Engineer: Which surface of the target does the binder cover?

Analyst: A patch of strands and loops on an 8-oxo-dGTP diphosphatase from Synergistota. Every structure and outcome here is a model's prediction, plausible but untested.

Engineer: The target sequence is MDSWKGFAYTALIVFGYLVRGNKVLIVRRANEPYKGQRTVPGGRKRRGETLREALVREMEEETGCRVRSMEYAGMLHALVEGGDMEYLSVYFISRDFEGEPRGSGEGAVEWMDIDESLAMEDMHPTYLRLVPYILKGNYPVEGSVRIRTDGEPEYRLSGPGKHPAPEGR

The starting design, an 82-residue minibinder, is NDDDKADKIFKNVDPPQLMDVAIAAARKYAEKNPSPENEKKVEKLIELARKTDDAAINYEVAKKLISDPNPDLDELIELYKQ

Analyst: Each candidate is compared with the parent, the best design so far. Edited residues are the binder's, and the partners they touch are the target's.

Engineer: Take F10Q, M19I, K28P and R50K. F10 rests on Y34 and M19 on M85, while K28 and R50 form salt bridges with D150 and D84.

Analyst: By the model, this candidate is much less likely to bind, and its placement is uncertain. Proline may break the second helix while also removing a salt bridge.

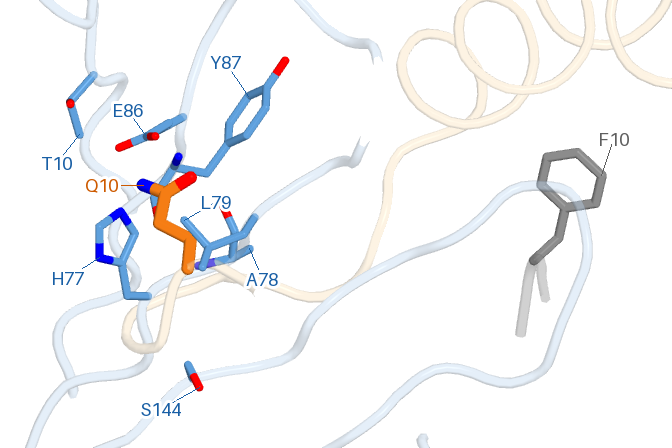
Binder edit F10Q overlaid near target L79, E86 and Y87, with the old side chain gray, the new orange and target residues blue. Here and below, any dashes link polar atoms that lie close in one sampled model; the text follows the consensus of the predictions, so the two can differ.

Engineer: What about Q17E, R50L and A56V? Q17 lies against Y87, R50 pairs with D84, and A56 grazes E32 and P33.

Analyst: Predicted binding is far weaker, with no reliable pose. Adding an acid and removing arginine probably suits the acidic D84 region poorly.

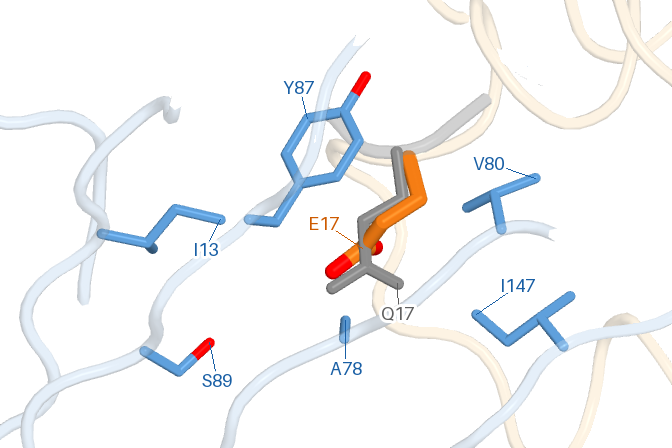
Q17E overlaid near target I13, V80 and Y87.

Engineer: And P16Y with Q17M? P16 touches I13 and R44, and its backbone hydrogen-bonds to Y87, which Q17 also touches.

Analyst: The pair is predicted to bind more weakly. No dependable pose emerges to show which edit is responsible.

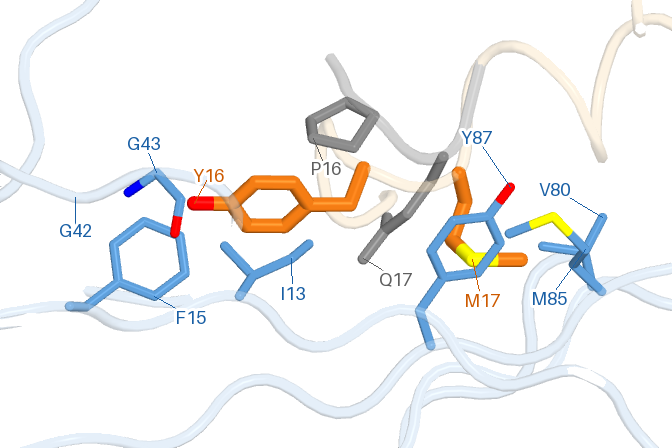
P16Y and Q17M overlaid near target I13, F15 and Y87.

Engineer: Consider D7Y, D20N, K28L and A55F. D7 hydrogen-bonds to Y34, D20 to the backbone of D84 and M85. K28 pairs with D150, and A55 brushes P33.

Analyst: The model finds binding much less likely and cannot settle the complex. Disturbing several polar contacts together may be the cost.

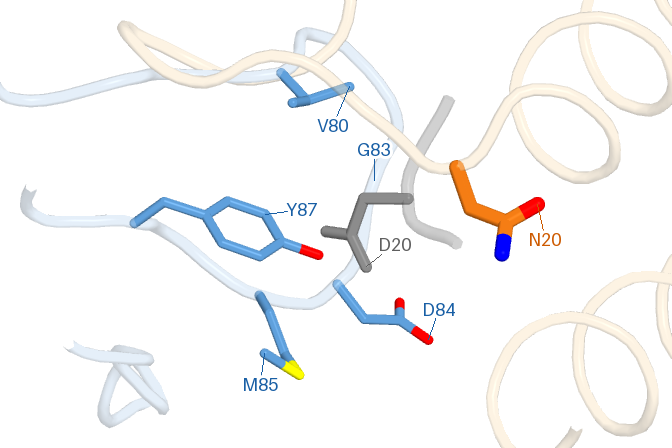
D20N overlaid near target D84, M85 and Y87.

Engineer: How do A24F and I66Q fare? A24 sits against G82, and I66 against T149.

Analyst: They are predicted to bind far more weakly, without a clear pose. A phenyl ring may not fit where alanine meets the target's backbone.

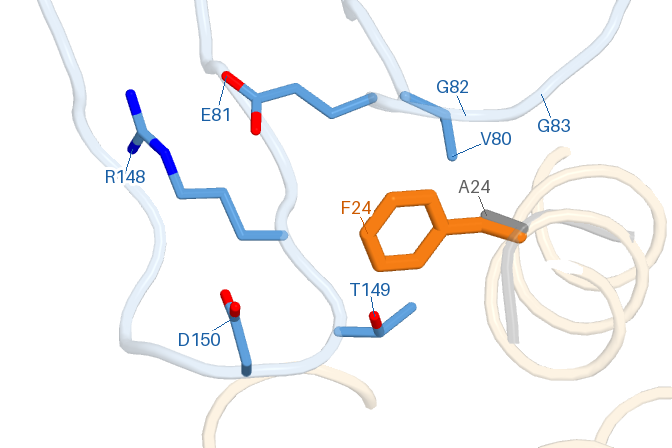
A24F overlaid near target E81, G82 and G83.

Engineer: Now M19Y, D20E, A25R and R27T. M19 touches M85, D20 nestles along V80 to Y87, A25 skims T149, and R27 holds G82's backbone and D84.

Analyst: Binding becomes much less likely in the model, and the placement is doubtful. Glutamate may overshoot aspartate's hydrogen bonds, while threonine lacks arginine's reach and charge.

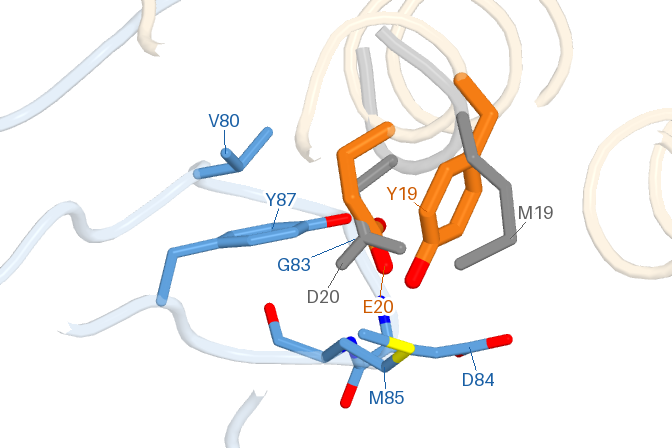
D20E and M19Y overlaid near target D84, M85 and Y87.

Engineer: What of P16Y, Y29F and D54N? P16 meets I13, R44 and Y87; the others have no steady partner.

Analyst: This candidate is predicted to bind more tightly and becomes the parent. Y16 lies against I13, F15 and Y87, and binder D14 settles against H124. The ring plausibly suits that hydrophobic patch, but P16Y fared worse alongside Q17M, so its companions matter.

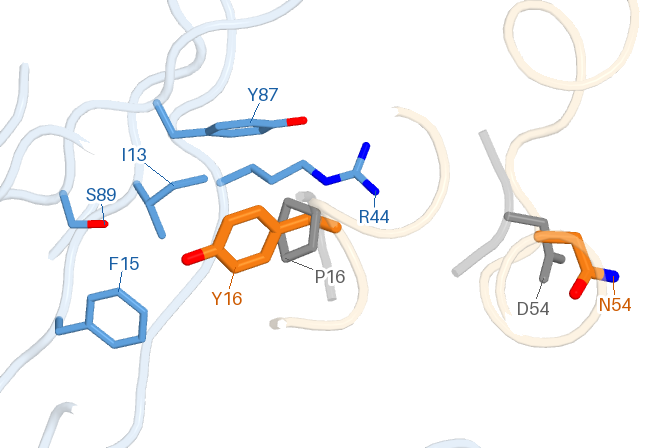
P16Y and D54N, with target I13, F15, R44 and Y87.

Engineer: From there, K8R, L18F, V21T and I66L? The old residues touch E152, Y34, V80 and T149, respectively.

Analyst: Modelled binding weakens sharply, and no pose is trustworthy. Though the edits look mild, the hydrophobic contacts may depend on exact shape.

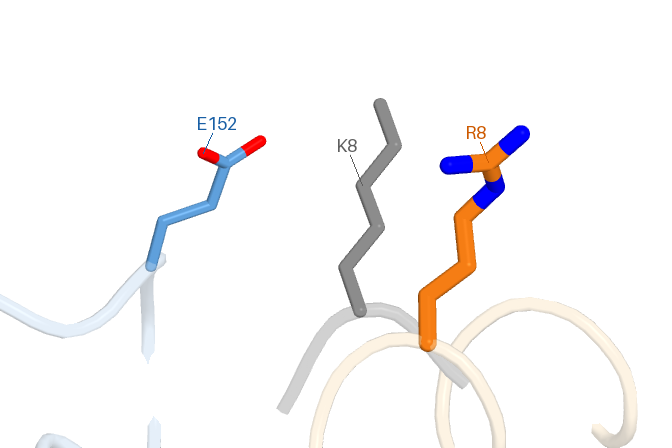
K8R overlaid near target E152.

Engineer: Take K5L, K8R, D14P and Q17M. K5 grazes T149 and D150, K8 touches E152, D14 hydrogen-bonds to H124, and Q17 meets Y87.

Analyst: The model rates this much less likely to bind. L5 skims D150 and G151, R8 pairs with E152, and M17 touches I13 and Y87. P14 only brushes Y87, and losing the H124 bond may outweigh the gains.

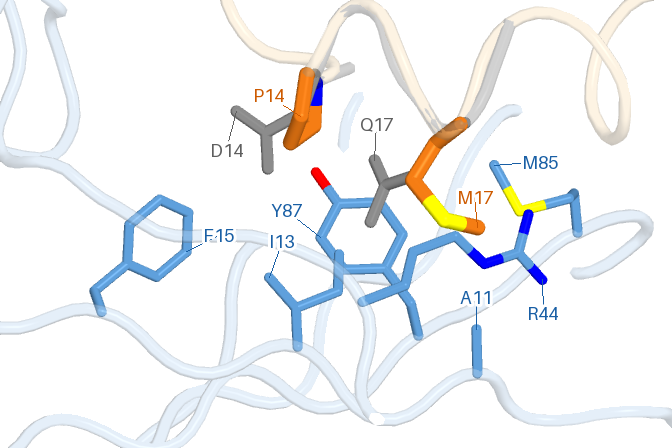
Q17M and D14P near target I13 and Y87, with the old binder laid onto the new pose.

Engineer: And K8P, F10I, A25K and K28A? K8 touches E152, F10's backbone bonds to Y34, A25 grazes T149, and K28 pairs with D150.

Analyst: Weaker binding is predicted. P8 touches G151, I10 and K25 keep the old contacts, and A28 loses its partner. Binder N12 and V13 lose hydrogen bonds to target Y155 and Y34, perhaps because proline distorts the first helix.

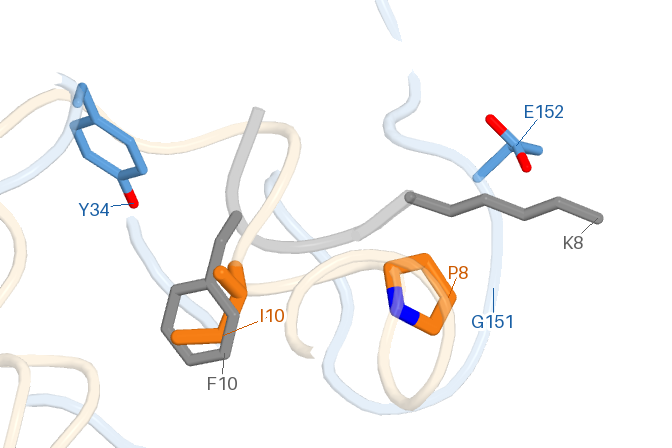
K8P and F10I near target Y34, G151 and E152.

Engineer: What about F10L and A56N? F10 has that backbone bond to Y34, and A56 brushes P33.

Analyst: By the model they are more likely to bind, so both carry forward. L10 keeps the bond, and N56 grazes E32 and P33. Binder A25 closes on T149 while M19 eases off M85. These small shifts don't clearly explain the gain.

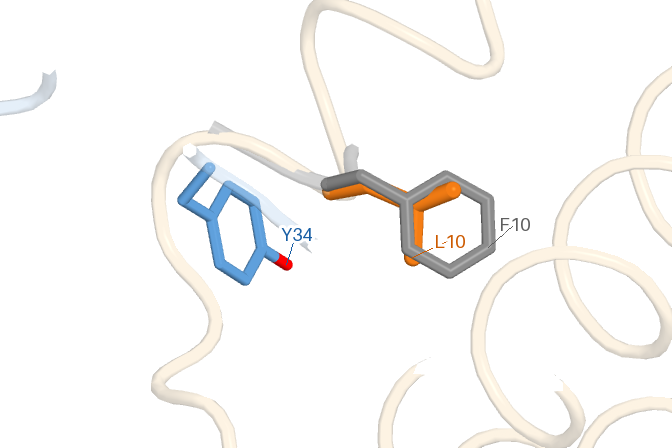
F10L beside target Y34.

Engineer: Next, I9F, Y16H, M19E and R27F. I9 lies along T149 to G151, Y16 on the I13 patch, M19 near M85, and R27 holds G82 and D84.

Analyst: Predicted affinity falls steeply, leaving the pose unresolved. Removing arginine and adding an acid near target D84 is a plausible cause.

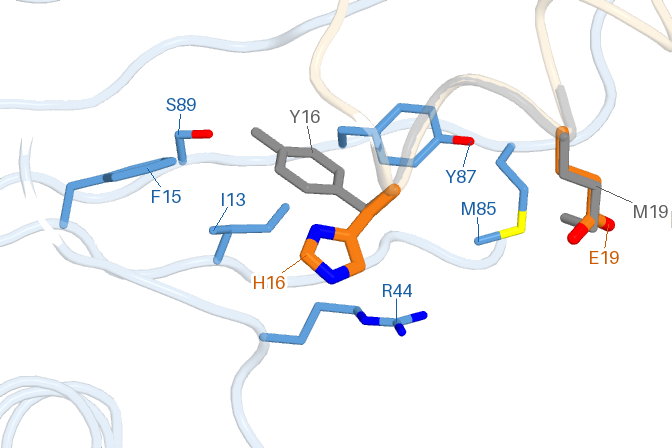
Y16H and M19E overlaid near target I13, F15 and M85.

Engineer: How about A24F with I66E? A24 still meets G82, and I66 meets T149.

Analyst: That is far less likely to bind, by the model, with no settled placement. Crowding at G82 would fit both A24F candidates, but each also makes position 66 polar.

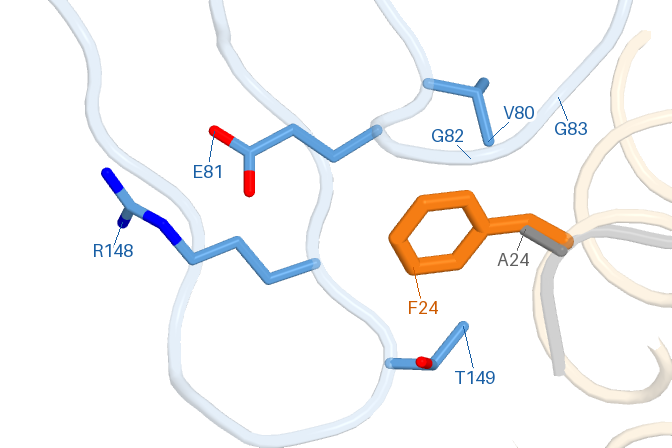
A24F overlaid near target V80, G82 and T149.

Engineer: Consider K5L, N12H, A55I and E78K. K5 touches D150, and A55 touches P33. N12 meets P125 and P153 and hydrogen-bonds to Y155. E78 has no steady partner.

Analyst: Tighter binding is predicted, making this the parent. H12 keeps those contacts and also rests against Y155, L5 meets G151, and I55 covers P33. Binder K8 gains a salt bridge to E152 and K11 a backbone bond to Q37, though Y16 leaves F15. Histidine's ring may suit its proline and tyrosine neighbours, but no edit is isolated.

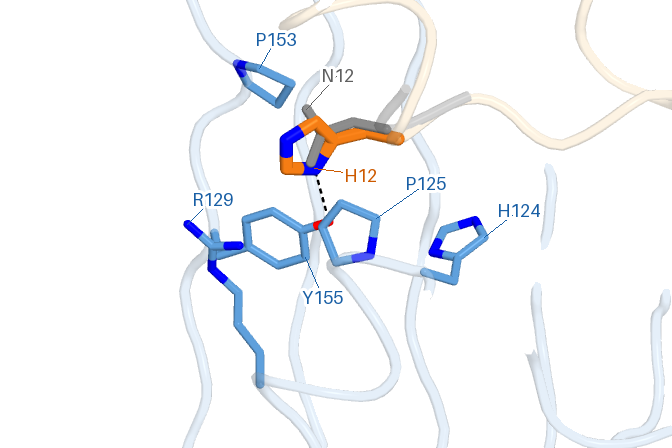
N12H among target P125, P153 and Y155.

Engineer: What about D20S and R50Q? D20 bonds to the backbone of D84 and M85, close to D84's like charge, while R50 pairs with D84.

Analyst: The candidate is predicted to bind more weakly. S20 keeps only V80 and the M85 bond, Q50 hydrogen-bonds to D84, and binder D14 loses a salt bridge to target R29. Aspartate's fit seems worth the repulsion, though losing arginine may also matter.

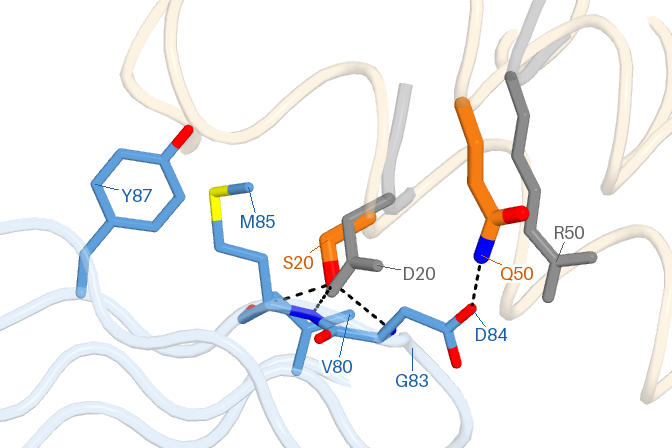
D20S and R50Q near target V80, D84 and M85.

Engineer: And K11F, D14Q, D20F and R50S? K11 meets Q37 and P125, D14 holds R29 and H124, and D20 and R50 grip the D84 loop.

Analyst: The model makes binding much less likely. F11 adds contact with D122, Q14 keeps H124 but loses R29, F20 touches M85 and Y87 without hydrogen bonds, and S50 has no steady partner. Added hydrophobic contact apparently cannot replace the polar links.

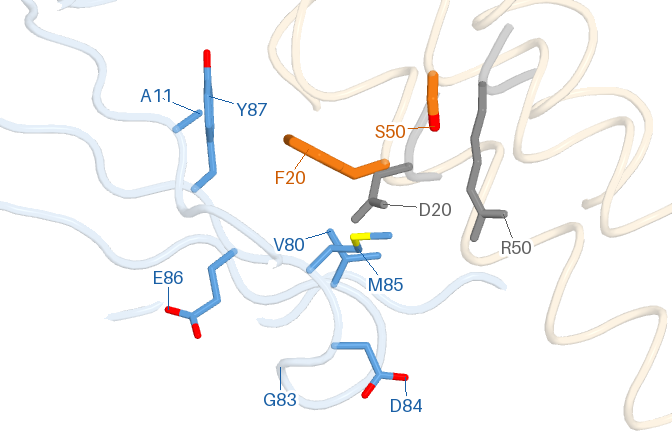
D20F and R50S near target D84, M85 and Y87.

Engineer: Take I9R and Y16R. I9 rests on T149 and G151, and Y16 on I13.

Analyst: Expect much weaker binding, the model says. R9 leaves T149 and pairs with E152, which binder K8 loses. R16 touches I13 and its backbone bonds to Y87, but the D14 bridge to target R29 disappears. The arginines seem to trade contacts while putting charge beside hydrophobic surface.

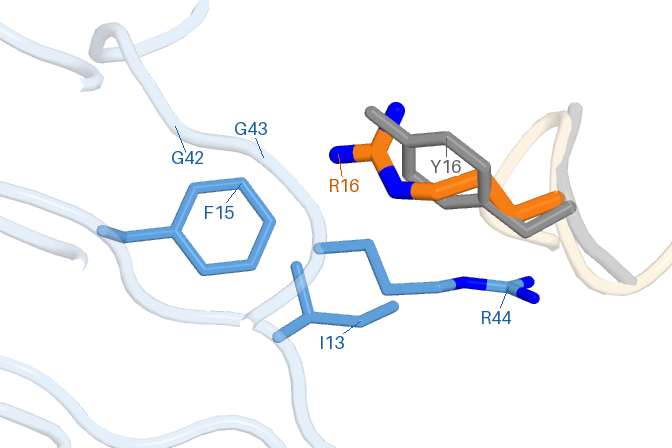
Y16R near target I13, F15 and R44.

Engineer: What of L18W and V21T? L18 lies against Y34, and V21 against V80.

Analyst: Predicted binding is far weaker. W18 shifts to P33, and T21 only grazes V80 and T149. Binder L10, K11 and V13 lose backbone bonds to Y34 and Q37. Tryptophan may pry that stretch away, while threonine suits V80 less well.

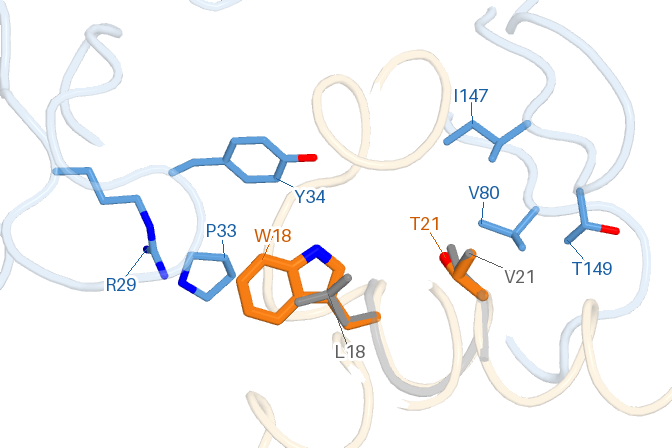
L18W and V21T near target P33, Y34 and V80.

Engineer: Which design comes out best?

Analyst: The one carrying K5L, F10L, N12H, P16Y, Y29F, D54N, A55I, A56N and E78K. It is predicted to bind far more tightly than the start, with a confidently modelled interface: NDDDLADKILKHVDPYQLMDVAIAAARKFAEKNPSPENEKKVEKLIELARKTDNININYEVAKKLISDPNPDLDELIKLYKQ

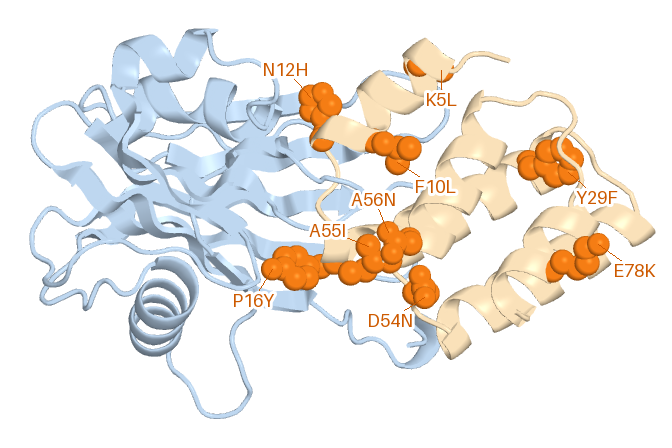
The final complex, with the target pale blue, the binder pale orange and changed side chains as orange spheres.

Engineer: So what does this target want?

Analyst: The predictions favor binder D20, R27 and R50 gripping the target's G82 to M85 loop, lysines at 8 and 28 facing E152 and D150, and D14 meeting R29 and H124. They favor backbone bonds from binder positions 10, 11 and 13 to Y34 and Q37, with rings at 12 against Y155 and at 16 against I13. Aliphatic side chains suit 9, 18, 21, 55 and 66, with glutamine at 17 and alanine at 24.

Since the edits come in groups, individual blame is uncertain. Still, the predictions argue against new prolines within helices, extra bulk at 18 or 24, polar replacements at 21 or 66, and disturbing the network around target D84.